# Editing a minibinder against dihydroneopterin aldolase

The target is dihydroneopterin aldolase from Asticcacaulis: MLTGDYTAAVLETIEVHVRCGLHAFEYERPNRLWVSVWQYGRLKPGEFIDYDLMRNAVVAWESQDHVELLETLLDDVMATAFSNPLVLACRARILKPDIFPGTHGAGVEMARYRPGFAPKEFVA

The starting binder is: GGTLTLSLRVSVPDASGGFVTYRAFVYIEGDRPTLAAVDFLIAPAERLLARARRAARDPRVRREARRAARELRRILRRLRRERRRLRRS

All structures and binding outcomes here are computed rather than measured.

## 1. T3I/R9Y/D14S/F40Y

On the binder's first strand, T3 touches target H104, R9 grazes target A124, and D14 forms a salt bridge with target R112. Binder F40, in the first helix, meets target F100, A106 and G107. Is predicted binding better, worse or tied?

Far worse, so the parent sequence stays. I3 keeps its contact, Y9 has none, S14 loses the salt bridge and Y40 loses G107. The missing charge or the buried hydroxyl could be costly, but neither is tested alone.

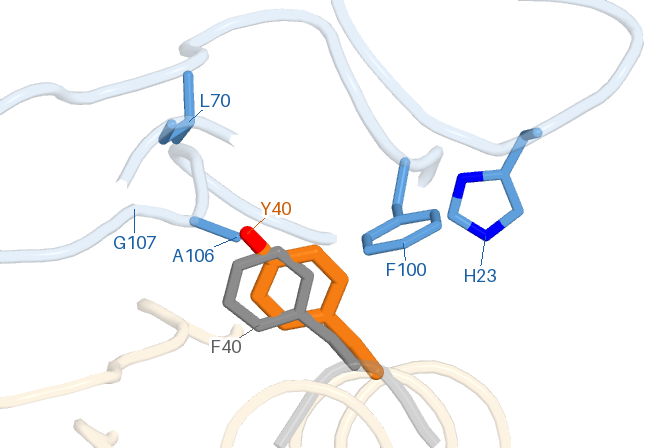
F40Y near target F100, A106 and G107, with the old side chain gray, the new one orange and target residues blue. In every panel, a dashed line is a polar contact in that particular model; the text counts only contacts that most of the models share.

## 2. E29L

Binder E29, on the second strand, makes a backbone hydrogen bond with target G102 and lies against G102 and H104. Does predicted binding drop with leucine?

Yes, and the edit is dropped. L29 keeps those contacts and adds target T103, so the local picture does not explain it. Elsewhere, binder R23 stops packing against target E109.

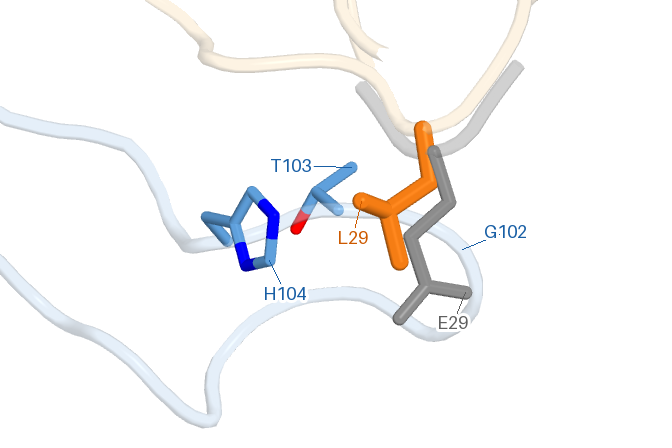
E29L beside target G102, T103 and H104.

## 3. A36D

Binder A36, in the first helix, rests against target F100. With aspartate, would the modelled complex be more or less stable?

More stable, and this design becomes the parent sequence. D36 still touches F100 and gains no partner, so the contacts leave the improvement unexplained.

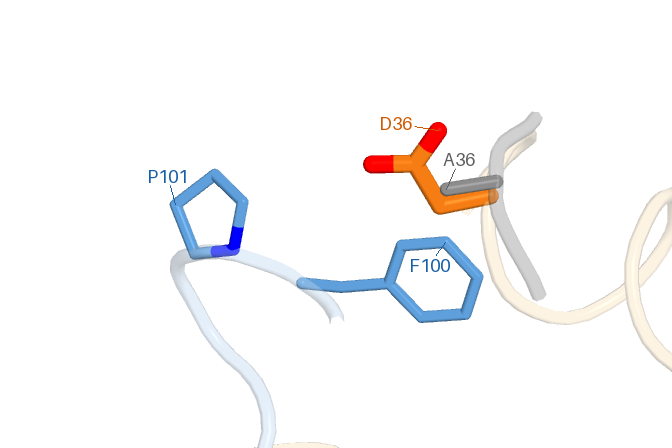
A36D beside target F100 and P101.

## 4. D36F

Binder D36 sits against target F100. Does an aromatic ring here make predicted binding better, worse or no different?

Far worse, so D36 stays. F36 reaches only the same partner. Aromatic rings often pair well, but this spot may lack room for another.

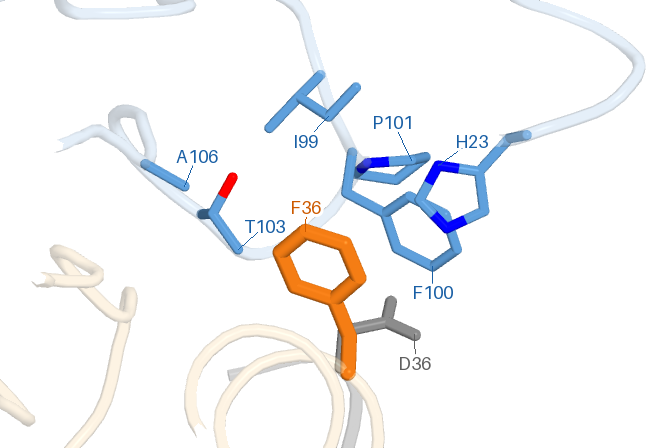
D36F among target H23, I99, F100 and P101.

## 5. V20E/D36N

Binder V20, on the second strand, lies against target M110 and R112, while binder D36 meets target F100. Does predicted binding fall?

Yes, steeply, and neither edit is kept. E20 forms a salt bridge with R112 while binder D14 loses its own, suggesting a swap of partners with little gain. N36 still touches F100 but lacks the charge, and either edit could be responsible.

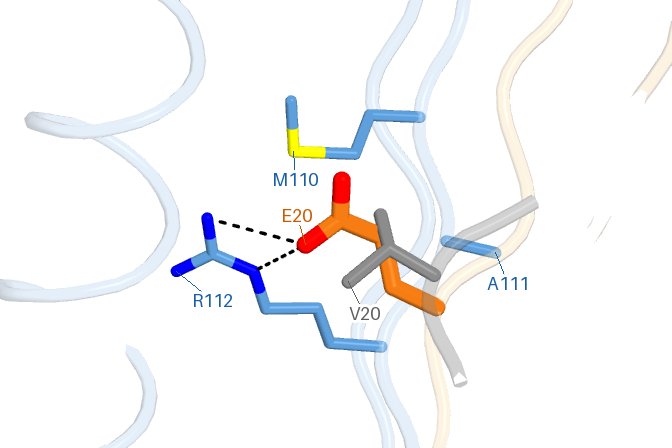
V20E beside target M110, A111 and R112.

## 6. E29L

Binder E29 still contacts target G102 and H104, now in a parent sequence carrying D36. Would leucine make the modelled complex more or less stable?

About equally stable, so E29 stays. L29 again adds target T103. The same edit hurt earlier, so its effect may depend on the surrounding sequence.

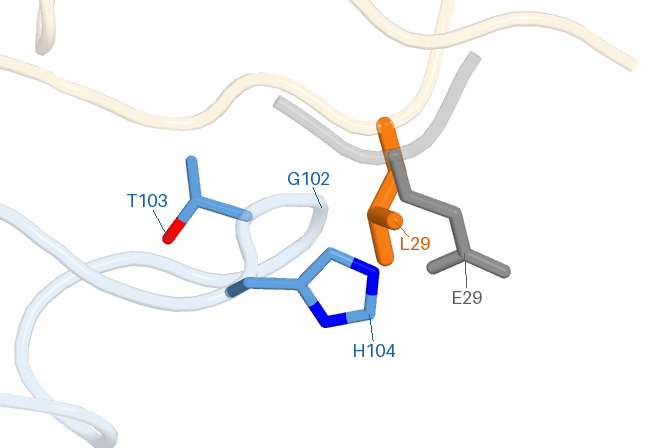
E29L next to target G102, T103 and H104.

## 7. G17D

Binder G17, at the start of the second strand, has no lasting target contact. Is the prediction for aspartate better, worse or a tie?

A tie, and G17 stays. D17 forms a salt bridge with target R112 and touches P115. Binder D14 already pairs with that arginine, so another acid may add little.

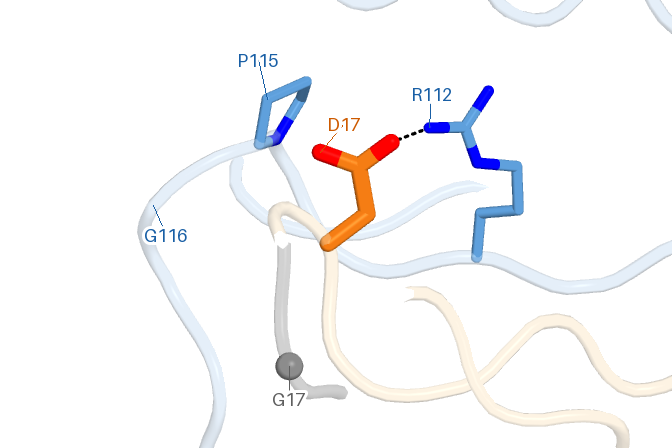
G17D near target R112, P115 and G116, with the old binder laid onto the new pose.

## 8. F25V/R47S/E64A/I75L

Binder F25, on the second strand, covers target R93, L95, G107 and V108. Binder R47, in the first helix, touches target L69 and pairs with E71. Binder E64 and I75, in the second helix, make no steady contact. Does predicted binding drop?

Yes, sharply, and all are discarded. V25 retains only the backbone hydrogen bond to G107, while S47 loses L69 and trades the salt bridge for a hydrogen bond. Shortening these side chains probably removes useful packing, though the blame cannot be divided.

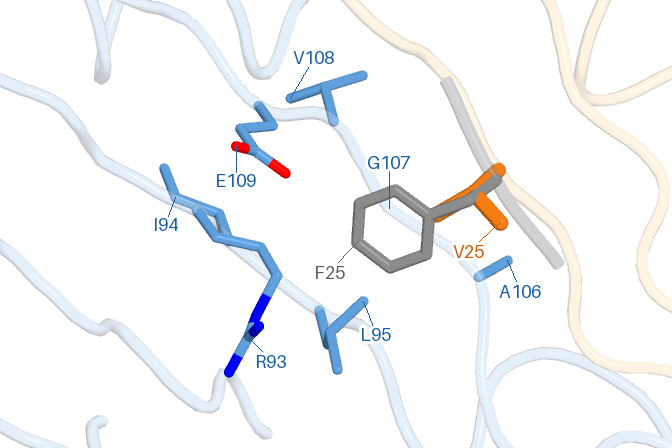
F25V over target R93, L95, G107 and V108.

## 9. D14E/E29L/A43G/R51K

Binder D14 pairs with target R112, and binder E29 contacts target G102 and H104. In the binder's first helix, A43 and R51 have no steady partners. Would the modelled complex gain or lose stability?

It gains, and all four edits enter the parent sequence. E14 preserves the salt bridge, L29 adds target T103, and G43 and K51 remain without contacts. Leucine alone has not helped, so the credit belongs to the combination.

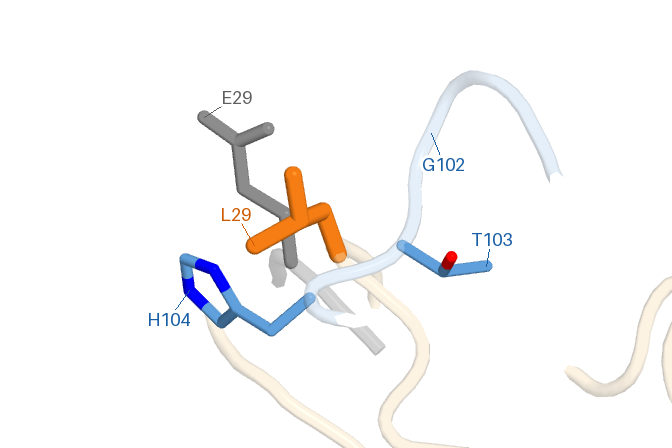
E29L against target G102, T103 and H104.

## 10. L29F/D36R

Binder L29 lies along target G102, T103 and H104, and binder D36 touches target F100. Is predicted binding better, worse or tied?

Far worse, so both edits are dropped. The partners are unchanged and offer no explanation. A long side chain at 36 could be crowded, as phenylalanine may have been, but F29 could also contribute.

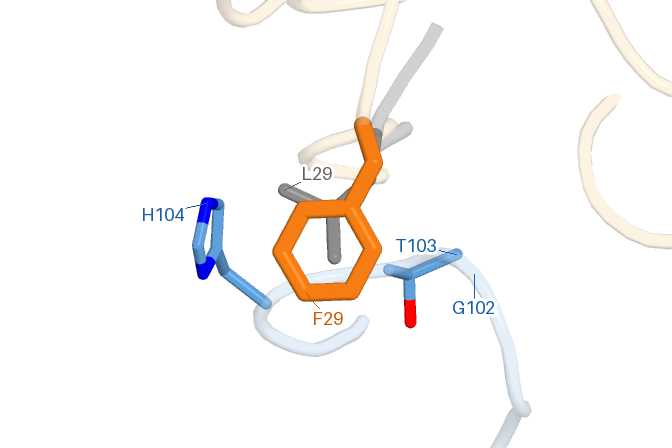
L29F beside target G102, T103 and H104.

## 11. V20T/L29M

Binder V20 rests on target M110 and R112, and binder L29 on target G102, T103 and H104. Does predicted binding weaken?

No, it holds steady, and the parent sequence stays. T20 keeps M110 and hydrogen-bonds to R112, while M29 keeps leucine's partners. Similar size probably makes these swaps tolerable.

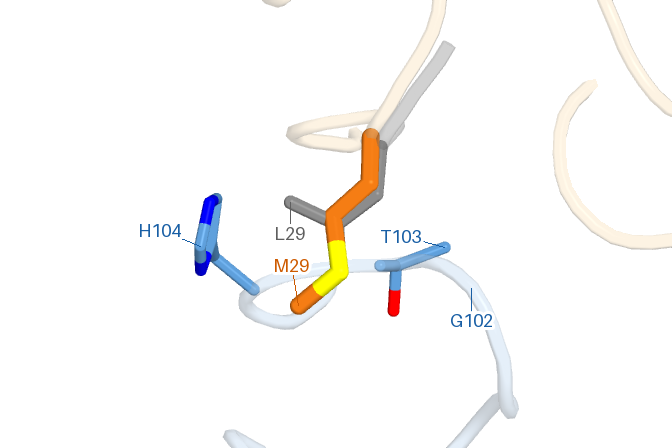
L29M beside target G102, T103 and H104.

## 12. Y27W/R47S

Binder Y27, on the second strand, touches target L95 and H104 and hydrogen-bonds to R93. Binder R47 meets target L69 and E71. Would the modelled complex be more or less stable?

Much less stable, and neither edit survives. W27 keeps its backbone bonds and adds packing with target G105, but loses the bond to R93. S47 again gives up L69 and the E71 salt bridge. Appearing in two large losses makes R47S a suspect, though it is never isolated.

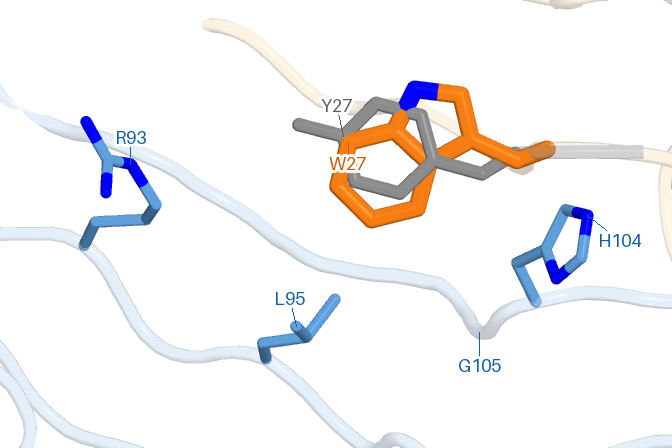
Y27W among target R93, L95, H104 and G105.

## 13. G18L/V20D/A24T/F25T

Along the binder's second strand, G18 has no steady contact, V20 meets target M110 and R112, A24 skims target G107 and V108, and F25 covers the patch around target L95. Is the prediction better, worse or a tie?

Far worse, and the design is set aside. It cannot be placed reliably on the target, so its contacts are unknown. Replacing nonpolar side chains with polar ones may undermine the strand's grip.

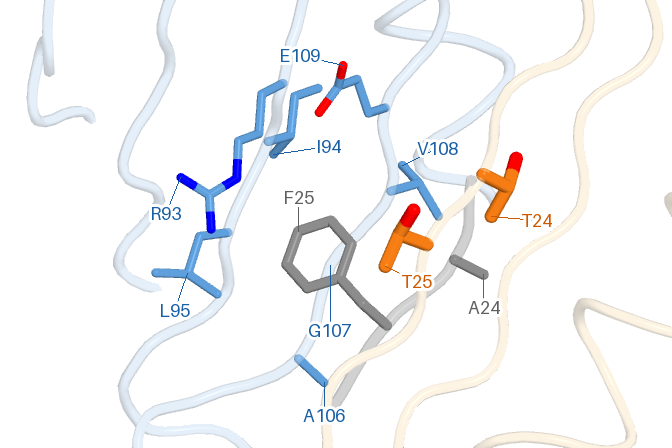
F25T and A24T near target R93, L95, G107 and V108, with the variant laid onto the earlier design's pose.

## 14. G17D

Binder G17 still lacks a steady partner, and the parent sequence now carries E14. Does aspartate lower predicted binding?

No, it stays about level, and G17 remains. This time D17 only brushes target A118. Its earlier salt bridge does not recur, suggesting that pairing was incidental.

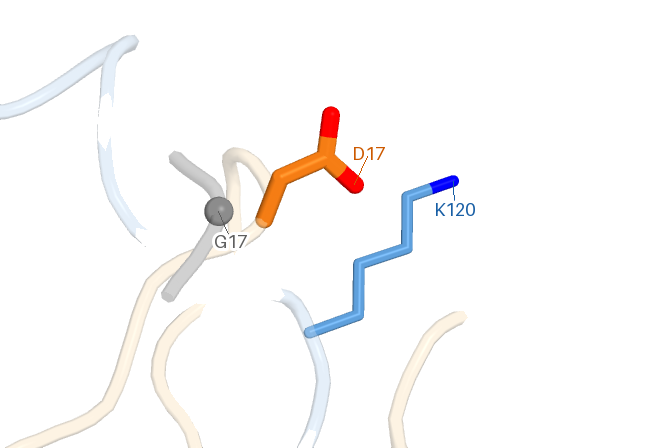
G17D near target K120.

## 15. G18V/P44V

Binder G18 makes no steady contact, and binder P44, in the first helix, just reaches target E71. Would two valines make the modelled complex more or less stable?

More stable, and both join the parent sequence. V18 nestles against target Y113 and P115, while V44 lightly touches target E71 and V108. Valine suits a strand, and removing proline may steady the helix, so either edit could help.

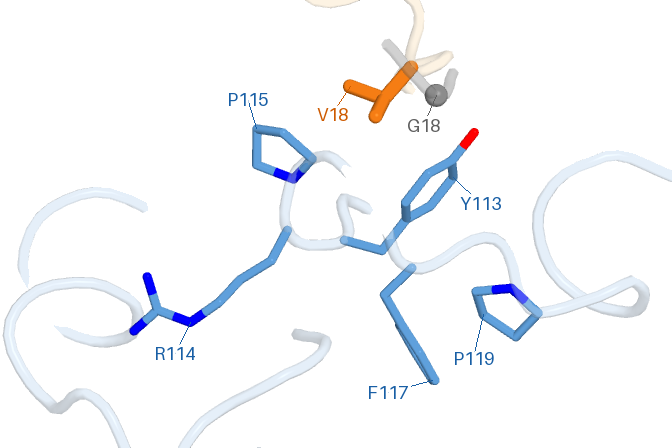
G18V beside target Y113, R114 and P115.

## 16. F25I/V26F/L29E/D36E

Binder F25 covers target R93, L95, G107 and V108. Binder V26 meets target T103 and A106, binder L29 lies along target G102 to H104, and binder D36 touches target F100. Is predicted binding better, worse or tied?

Far worse, so none is kept. I25 retains only its backbone bond, E29 loses T103, and E36 still meets F100. F26 reaches F100 as binder F40 loses it, suggesting competition for space. Losing the ring at 25 is plausibly part of the cost.

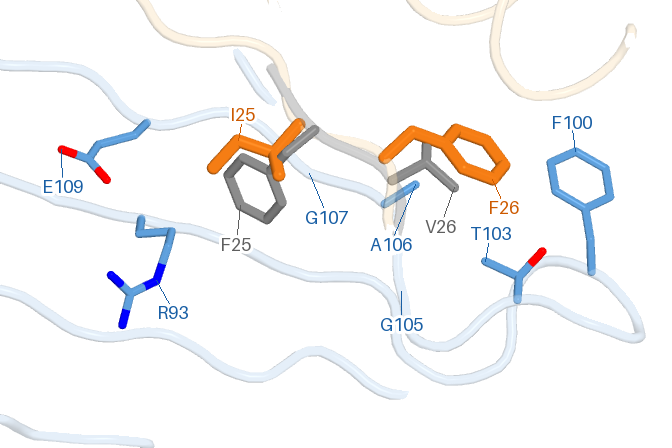
F25I and V26F near target R93, F100, T103, A106 and G107.

## 17. F19V

Binder F19, on the second strand, has a backbone hydrogen bond to target Y113. Does predicted binding drop with valine?

No, it holds steady, and F19 stays. V19 only grazes target A111 and Y113, so neither the ring nor that bond appears essential.

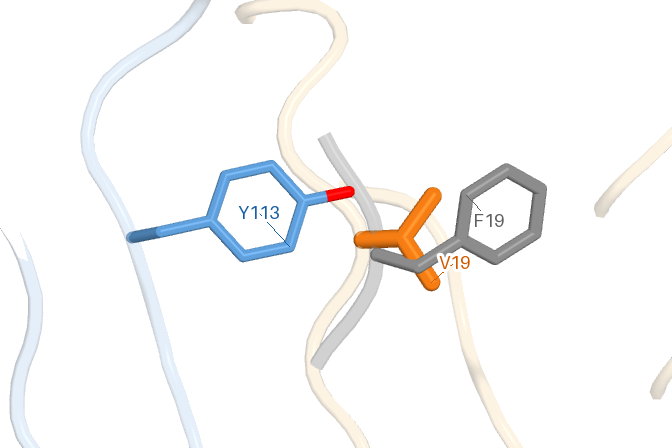
F19V beside target Y113.

## What this target wants from a binder

The best design comes from design 15. It carries D14E/G18V/E29L/A36D/A43G/P44V/R51K and is predicted to bind far better than the start, with a confidently modelled interface.

Its sequence is: GGTLTLSLRVSVPEASGVFVTYRAFVYILGDRPTLDAVDFLIGVAERLLAKARRAARDPRVRREARRAARELRRILRRLRRERRRLRRS

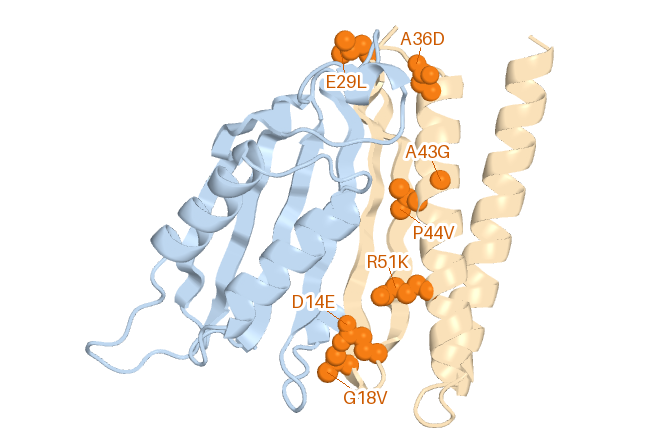
The final complex, with the target pale blue, the binder pale orange and side chains that differ from the start as orange spheres.

The predictions favor a binder strand whose backbone, at positions 21, 23, 25, 27 and 29, pairs with the target from A111 back to G102. On that strand they favor phenylalanine at 25 and tyrosine at 27 over target L95, and compact side chains at 18, 20 and 26. Leucine or methionine fits at 29, while 17 and 19 tolerate the edits tried.

Around the strand, the favored binder has an acid at 14 for target R112, arginine at 47 for target L69 and E71, and aspartate at 36 and phenylalanine at 40 beside target F100. Most of these preferences are inferred from combined edits; aspartate at 36 is supported on its own.

The predictions discourage bulk at binder position 36 and designs that shrink F25 or R47. Extra acids near target R112 bring no predicted gain, even when they form a salt bridge.